The binder covered a mostly helical surface of a bacterial DUF465 domain-containing protein, where a row of lysines ran past an exposed leucine, with acidic residues along the edges. Every structure and outcome described here was computed, and none was measured.

Target sequence: MADDDLVQKLLEEDEGFRNLFSEHRQLDEKVAVLENSEDLSVAEELEIKQLKKLKLALKDKMQQKLKEFKKK

Starting minibinder, 94 residues: MSALERRLRELRRAYRRFRKLEPENIDFDDSDTHDYIEIAVDDGASPETIRERADALAARIAELRDEPKYAEYREVIDARDDYLAAAYRLIDAL

A model of the two together, with the target as the first chain:
């Protein structure tokens, strides 16, 4: 409950957070499309792993901003 | 194949089934928590790190809320329970 409110507030107030959120959502959608494919090749599995790592790095940055915001 | 790798494959299978069956209006849709475990296992993270992430996943799955009047969601409930069981089996293999 409180975290959802904080995320909404950061989306409204912090351009950097908005950019991280937008990029994260784009990567999550791409991963979902690729993972839902049948007969994934070795190259496709590697791409999925790389996209997941990028997505999670963005998530880590967003979590850091949330923690800093909560300390106020 | 190691026991941990076998449990990860079981977890992936249960996750993909659950994700395909989940209607958008069910209050669980956080692929990040699942993906943190996959990456941690694939990258050889410590058992303590993997356990922490698996505990977080299990807590997230357990938070799923269904109302009894939505009988058409029985398959989603079963898939959630299978996914939760797979998470606990991964923890047990650490």
């Amino acid at each position: 409950m409180a975290d959802d409110d904080l995320v909404q507030k950061l989306l409204e107030e912090d351009e950097g957070f908005r950019n991280l959120f937008s990029e994260h959502r784009q990567l999550d959608e791409k991963v979902a499309v690729l993972e839902n494919s049948e007969d994934l090749s070795v190259a496709e599995e590697l791409e999925i792993k790389q996209l997941k790592k990028l997505k999670l790095a963005l998530k880590d940055k967003m979590q850091q901003k949330l923690k800093e915001f909560k300390k106020k | 194949m190691s026991a941990l790798e076998r449990r990860l494959r079981e977890l992936r299978r249960a996750y993909r089934r659950f994700r395909k069956l989940e209607p958008e209006n069910i209050d669980f849709d956080d692929s990040d928590t699942h993906d943190y475990i996959e990456i941690a296992v694939d990258d050889g993270a410590s058992p303590e790190t993997i356990r922490e992430r698996a505990d977080a996943l299990a807590a997230r799955i357990a938070e799923l809320r269904d109302e009894p009047k939505y009988a058409e969601y029985r398959e989603v409930i079963d898939a959630r329970d299978d996914y939760l069981a797979a998470a606990y089996r991964l923890i047990d293999a650490l």

The binder's second helix made most of the contacts. Its acidic side chains faced target Lys49, Lys52, Lys53, Lys55 and Lys59, and several of its residues gathered around target Leu56. The first helix lay at the margin, near target Ala32. Each candidate swapped one or two binder residues in the current lead, the best design up to that point.

## Candidate 1: Glu38 to Asp

Binder Glu38, on the second helix, formed a salt bridge with target Lys52 while sitting near the like charge of target Glu35. With Glu38 to Asp, predicted binding was essentially unchanged, and the starting design remained the current lead.

The shorter acid kept both the bridge and the unfavorable neighbor, which probably explained the tie. Elsewhere, binder Tyr15 gained a hydrogen bond to target Glu35.

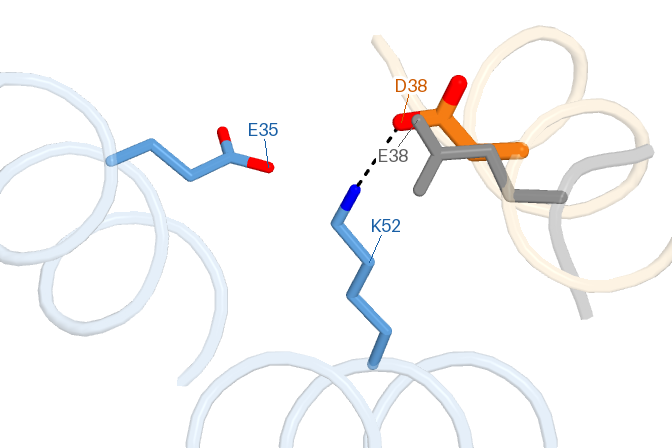
Binder Glu38 to Asp beside target Glu35 and Lys52, with the old side chain gray, the new one orange and target residues blue. Only one of the repeated predictions is pictured each time, with dashes for its possible hydrogen bonds; the discussion ignores those that don't recur across predictions.

## Candidate 2: Glu38 to Ile

Glu38 to Ile put a hydrocarbon in place of the same acid beside target Lys52 and Glu35. The sequence containing it was predicted to bind about as tightly as the current lead, and was not kept.

The isoleucine only grazed target Lys52. Losing an attraction and a repulsion together may have roughly cancelled out, though new backbone hydrogen bonds involving target Leu56 and Lys59 could also have compensated.

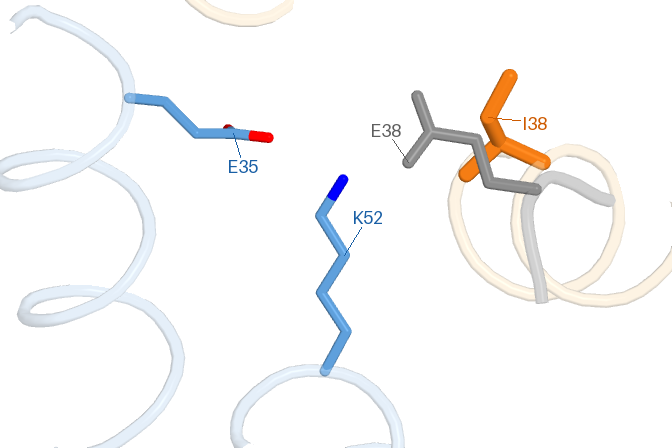
Binder Glu38 to Ile, with target Glu35 and Lys52.

## Candidate 3: Lys20 to Ser, Asp35 to Glu

Binder Lys20, on the first helix, brushed target Asn36. Binder Asp35, on the second, bridged target Lys52 and Lys55 and rested against Leu56. For Lys20 to Ser with Asp35 to Glu, the prediction came out far worse.

The serine made no lasting contact, the glutamate kept only the bridge to target Lys55, and the binder shifted. The longer acid may have fitted poorly between the two lysines, but neither swap was tested alone.

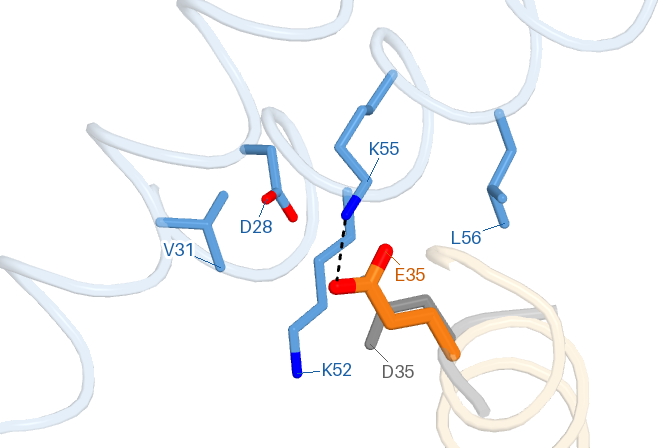
Binder Asp35 to Glu, with target Asp28, Val31, Lys52, Lys55 and Leu56.

## Candidate 4: Tyr36 to Leu, Asp43 to Asn

Binder Tyr36 lay against target Leu56 and hydrogen-bonded to Asp60, while binder Asp43, farther along the second helix, paired with target Lys49 and Lys53. The variant with Tyr36 to Leu and Asp43 to Asn looked, in the model, like a far worse binder than the current lead.

It could not be placed reliably on the target. The lost hydroxyl, ring or negative charge could each have contributed.

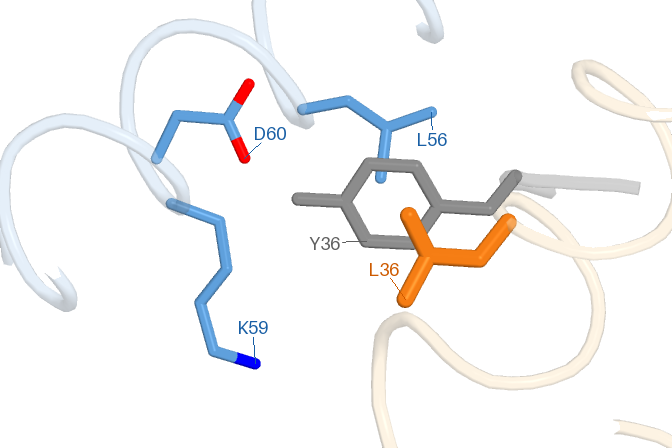
Binder Tyr36 to Leu, with target Leu56, Lys59 and Asp60.

## Candidate 5: Asp32 to Leu

Binder Asp32, early in the second helix, bridged target Lys55 and Lys59, hydrogen-bonded to His24 and touched Leu56. Modeling suggested that, upon swapping Asp32 to Leu, the binder lost a great deal of affinity.

No dependable bound arrangement emerged. Leucine branches much as aspartate does but offers neither charge nor side-chain hydrogen bonds, so that polar network was probably an anchor.

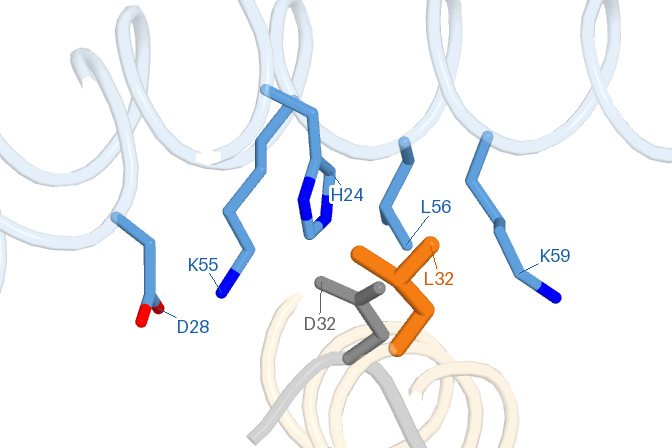
Binder Asp32 to Leu, with target His24, Asp28, Lys55, Leu56 and Lys59.

## Candidate 6: Asp32 to Glu, Tyr36 to Arg

Asp32 to Glu lengthened the acid held by target His24, Lys55 and Lys59, and Tyr36 to Arg replaced the ring beside target Leu56 and Asp60. In short, the pair was expected to bind far worse.

The docking was too uncertain to read contacts from. Position 32 may need aspartate's short reach as well as its charge, although the second swap confounded that inference.

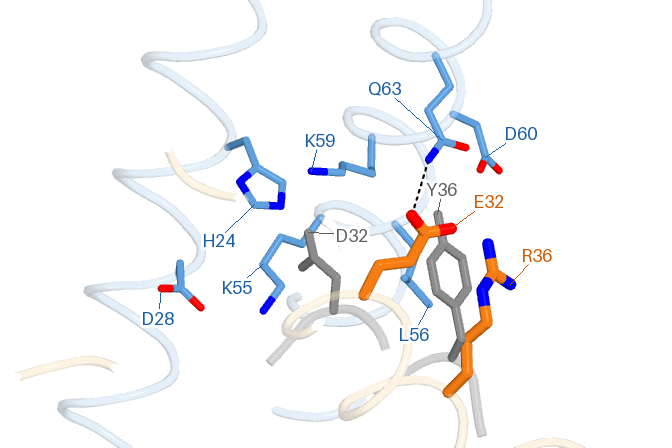
Binder Asp32 to Glu and Tyr36 to Arg, with target residues including His24, Lys55, Leu56, Lys59 and Asp60.

## Candidate 7: Ile39 to Ser

Binder Ile39, on the second helix, nestled against target Lys49 and Lys53. With Ile39 to Ser, computed binding weakened sharply relative to the current lead.

The model found no convincing placement. Lysines have long hydrocarbon stems beneath their charged tips, and a small polar serine presumably could not cover them.

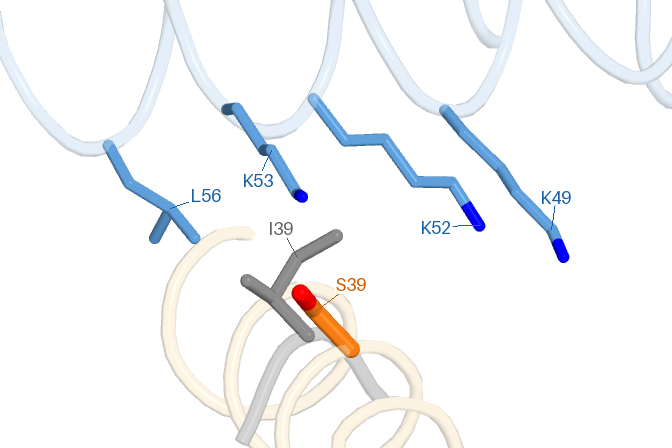
Binder Ile39 to Ser, with target Lys49, Lys52, Lys53 and Leu56.

## Candidate 8: Asp35 to Tyr, Ile39 to Val

Asp35 to Tyr replaced the acid between target Lys52 and Lys55, while Ile39 to Val trimmed the side chain against target Lys49 and Lys53. The sequence containing both was predicted to bind much more loosely.

There was no trustworthy complex to inspect. A bulky neutral ring in place of the bridging acid was a plausible cause, but this candidate alone could not separate the swaps.

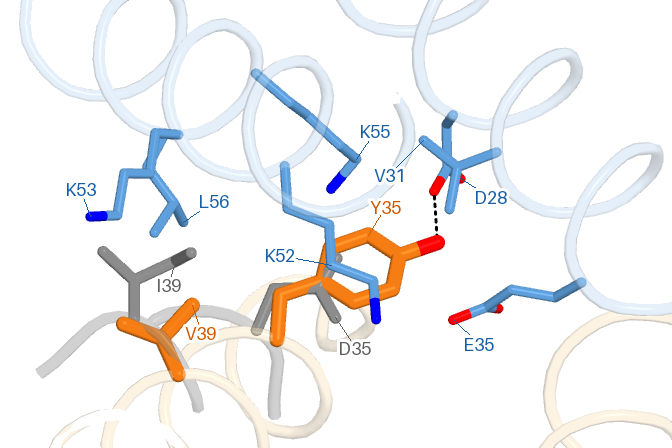
Binder Asp35 to Tyr and Ile39 to Val, with target residues including Lys52, Lys53, Lys55 and Leu56.

## Candidate 9: Ile39 to Val

Ile39 to Val, now alone, took one carbon from the side chain lying on target Lys49 and Lys53. The computed verdict was better binding, and this became the current lead.

The valine kept target Lys53 and touched Leu56 instead of Lys49, suggesting that a compact nonpolar group sat better beside the leucine. The result also pointed to Asp35 to Tyr as the damaging swap in the previous candidate.

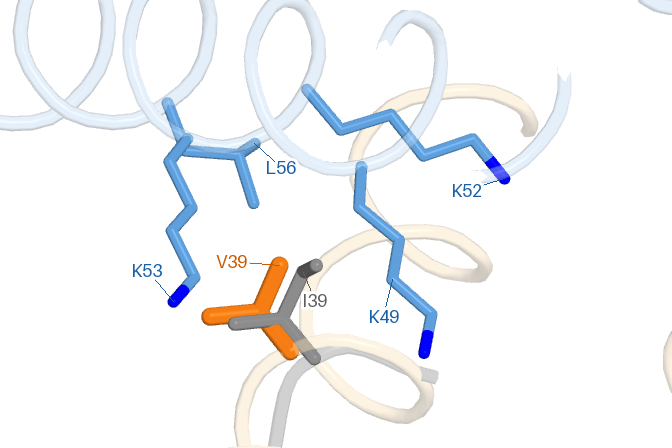
Binder Ile39 to Val, with target Lys49, Lys52, Lys53 and Leu56.

## Candidate 10: Tyr36 to Arg

In the current lead, binder Tyr36 leaned on target Leu56 and Lys59 and hydrogen-bonded to Asp60. The modeled Tyr36 to Arg variant looked like a worse binder and was set aside.

The arginine still touched target Leu56 and formed a salt bridge with Asp60, but gave up the packing against Lys59. Here the new ion pair apparently did not repay the loss of the ring.

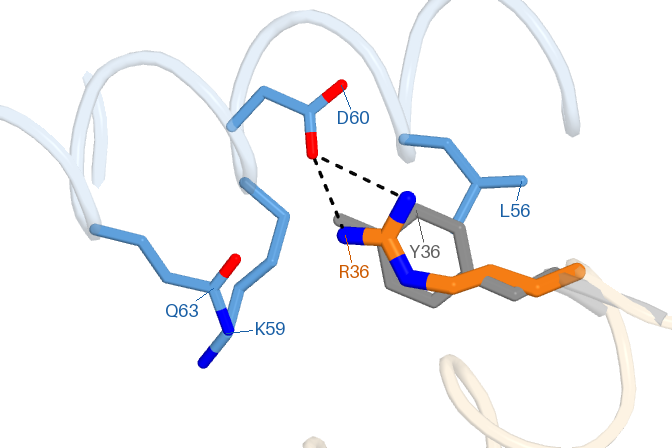
Binder Tyr36 to Arg, with target Leu56, Lys59, Asp60 and Gln63.

## Candidate 11: Arg19 to Lys

Binder Arg19, on the first helix, had touched target Ala32 at the start but had no persistent partner in the current lead. Modeling suggested that Arg19 to Lys cost the binder affinity.

The lysine found no partner either, so local contacts did not explain the loss. Farther off, binder Arg12 approached the like charge of target Lys52, and binder Tyr36 slipped off target Lys59.

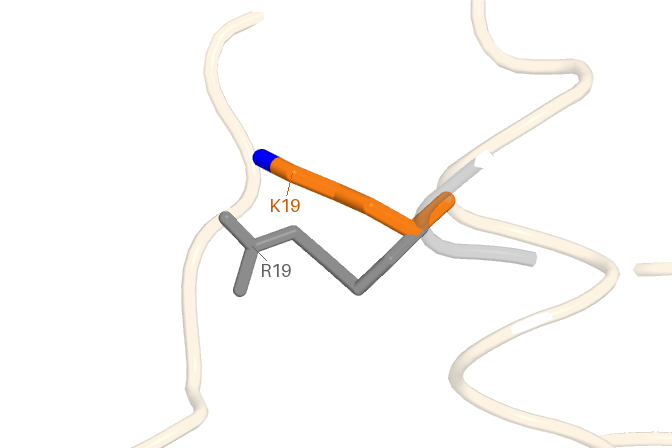
Binder Arg19 to Lys, with the old binder overlaid on the new pose and no target residue near enough to draw.

## Candidate 12: Ser31 to Arg, Asp35 to Glu

On the second helix, binder Ser31 hydrogen-bonded to target Asp28, and binder Asp35 bridged target Lys52 and Lys55. The short version for Ser31 to Arg with Asp35 to Glu was a prediction of worse binding.

The arginine paired with target Asp28, but the glutamate lost the bridge to target Lys52 and the binder moved. Both candidates carrying Asp35 to Glu shared that loss and a shift, which cast suspicion on the longer acid without isolating it.

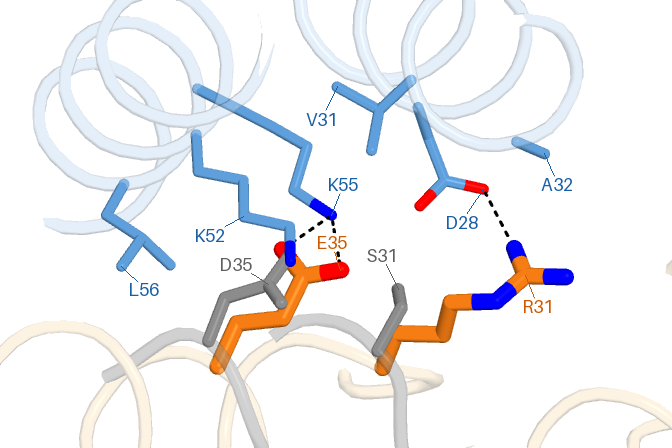
Binder Ser31 to Arg and Asp35 to Glu, with target residues including Asp28, Lys52, Lys55 and Leu56.

## Candidate 13: Asp42 to Gln

Binder Asp42, late in the second helix, lay against target Lys49 and formed a salt bridge with it. With Asp42 to Gln, predicted binding weakened relative to the current lead.

The neutral amide kept the packing but lost the bridge. Charge seemed to matter here, since even new pairings elsewhere, including binder Asp43 with target Lys49, did not make up the difference.

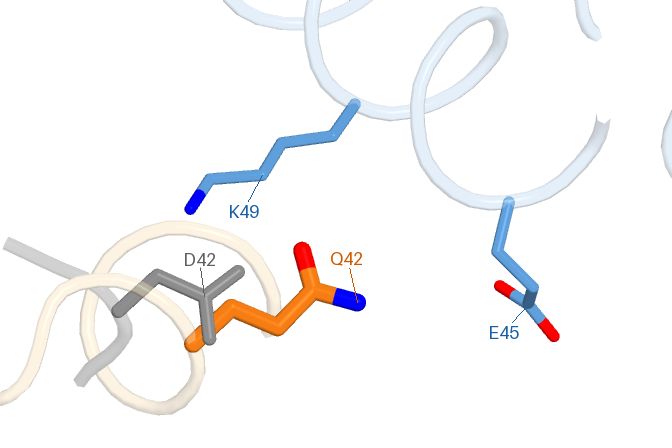
Binder Asp42 to Gln, with target Glu45 and Lys49.

## Candidate 14: Phe28 to Ala, Tyr36 to Arg

Binder Phe28, near the start of the second helix, had no stable target contact, whereas binder Tyr36 met target Leu56, Lys59 and Asp60. The sequence containing Phe28 to Ala and Tyr36 to Arg was predicted to bind more tightly, and both swaps joined Val39 in the current lead.

The alanine lightly brushed target His24 and Asp28, and the arginine again touched target Leu56 and bridged Asp60. Binder Arg19 gained contacts with target Ala32 and Glu35, while binder Asp35 left target Leu56.

Only Phe28 to Ala distinguished this from candidate 10, so it made the difference when Arg36 was present. Removing the ring may have let the helices settle differently, but the alanine's own faint contacts explained little, and it was never tried alongside Tyr36.

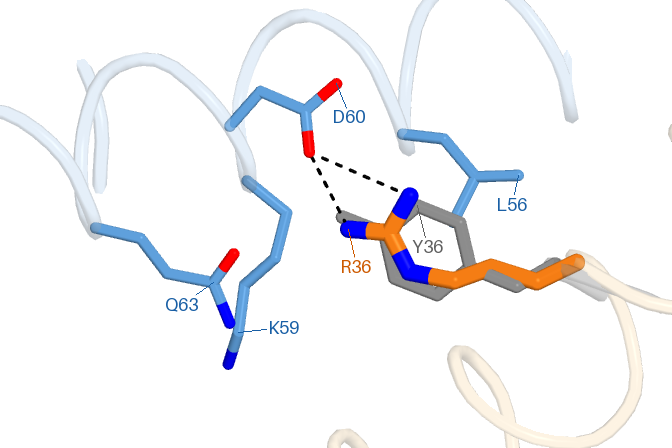
Binder Tyr36 to Arg, with target Leu56, Lys59, Asp60 and Gln63.

## Candidate 15: Asp29 to Tyr

In the current lead, binder Asp29 on the second helix formed a salt bridge with target Lys59. For Asp29 to Tyr, the model's call was worse binding.

The tyrosine made no sustained contact, and binder Arg16 lost its pairing with target Glu45. The missing charge opposite target Lys59 was the simplest likely cause.

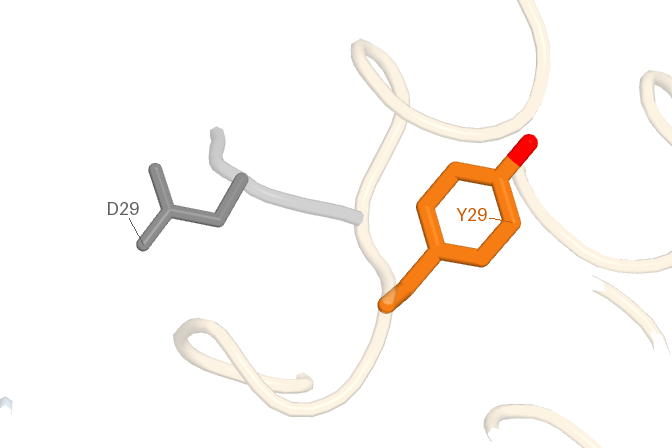
Binder Asp29 to Tyr, with the old binder superimposed on the new pose and no target residue close enough to show.

## Candidate 16: Lys69 to Arg

Binder Lys69 sat in a loop, with no regular contact with the target. In the prediction, the Lys69 to Arg variant looked neither better nor worse than the current lead, which stayed in place.

The arginine also stayed off the target, so a swap that preserved charge probably had little to alter, although binder Arg19 lost its contact with target Ala32.

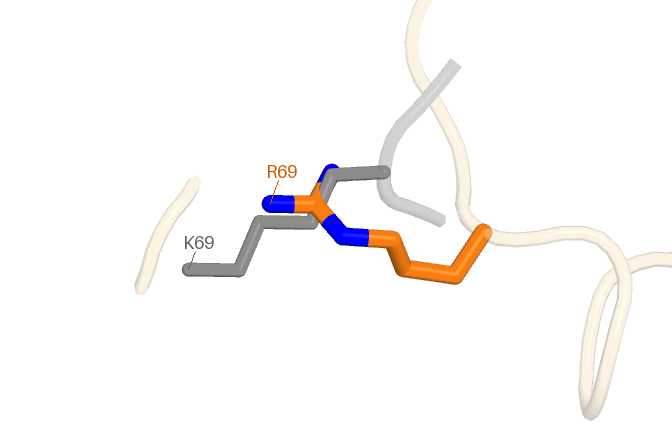
Binder Lys69 to Arg, with no target residue near enough to draw.

## The resulting design

The best design was candidate 14, carrying Phe28 to Ala, Tyr36 to Arg and Ile39 to Val. It was predicted to bind far better than the start, with a confidently modeled interface.

Final sequence: MSALERRLRELRRAYRRFRKLEPENIDADDSDTHDRIEVAVDDGASPETIRERADALAARIAELRDEPKYAEYREVIDARDDYLAAAYRLIDAL

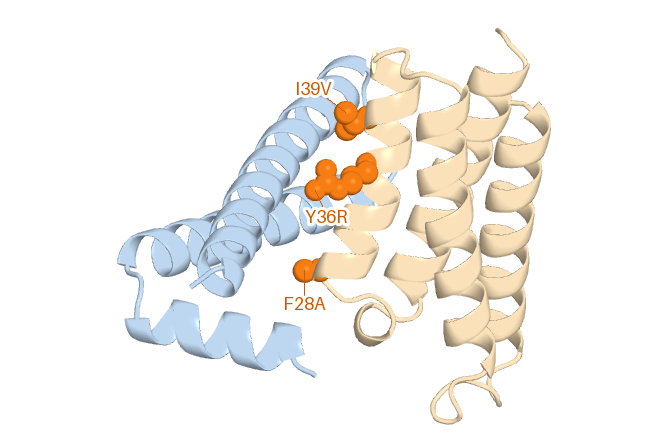
The whole final complex, with the target pale blue, the binder pale orange and side chains that differ from the start as orange spheres.

Against this target, the predictions favored an acidic helix laid along the lysine row. Binder Asp32 engaged target His24, Lys55 and Lys59, and binder Asp35 spanned target Lys52 and Lys55. Binder Asp29, Asp42 and Asp43 extended the pairing to target Lys59, Lys49 and Lys53, respectively. On the first helix, binder Arg16, Arg19 and Lys20 met the acidic edge formed by target Glu35, Glu38 and Glu45.

Beside target Leu56, the predictions favored a compact nonpolar valine at binder position 39, and at position 36 a side chain that could also reach target Asp60. Arginine there came out ahead only together with alanine at position 28. Binder position 38 tolerated both a shorter acid and isoleucine. The swaps to avoid were those that neutralized binder positions 29, 32, 35 or 42, put serine at 39 or put lysine at 19. Lengthening the acids at 32 or 35 also looked unfavorable, though that evidence came only from paired swaps.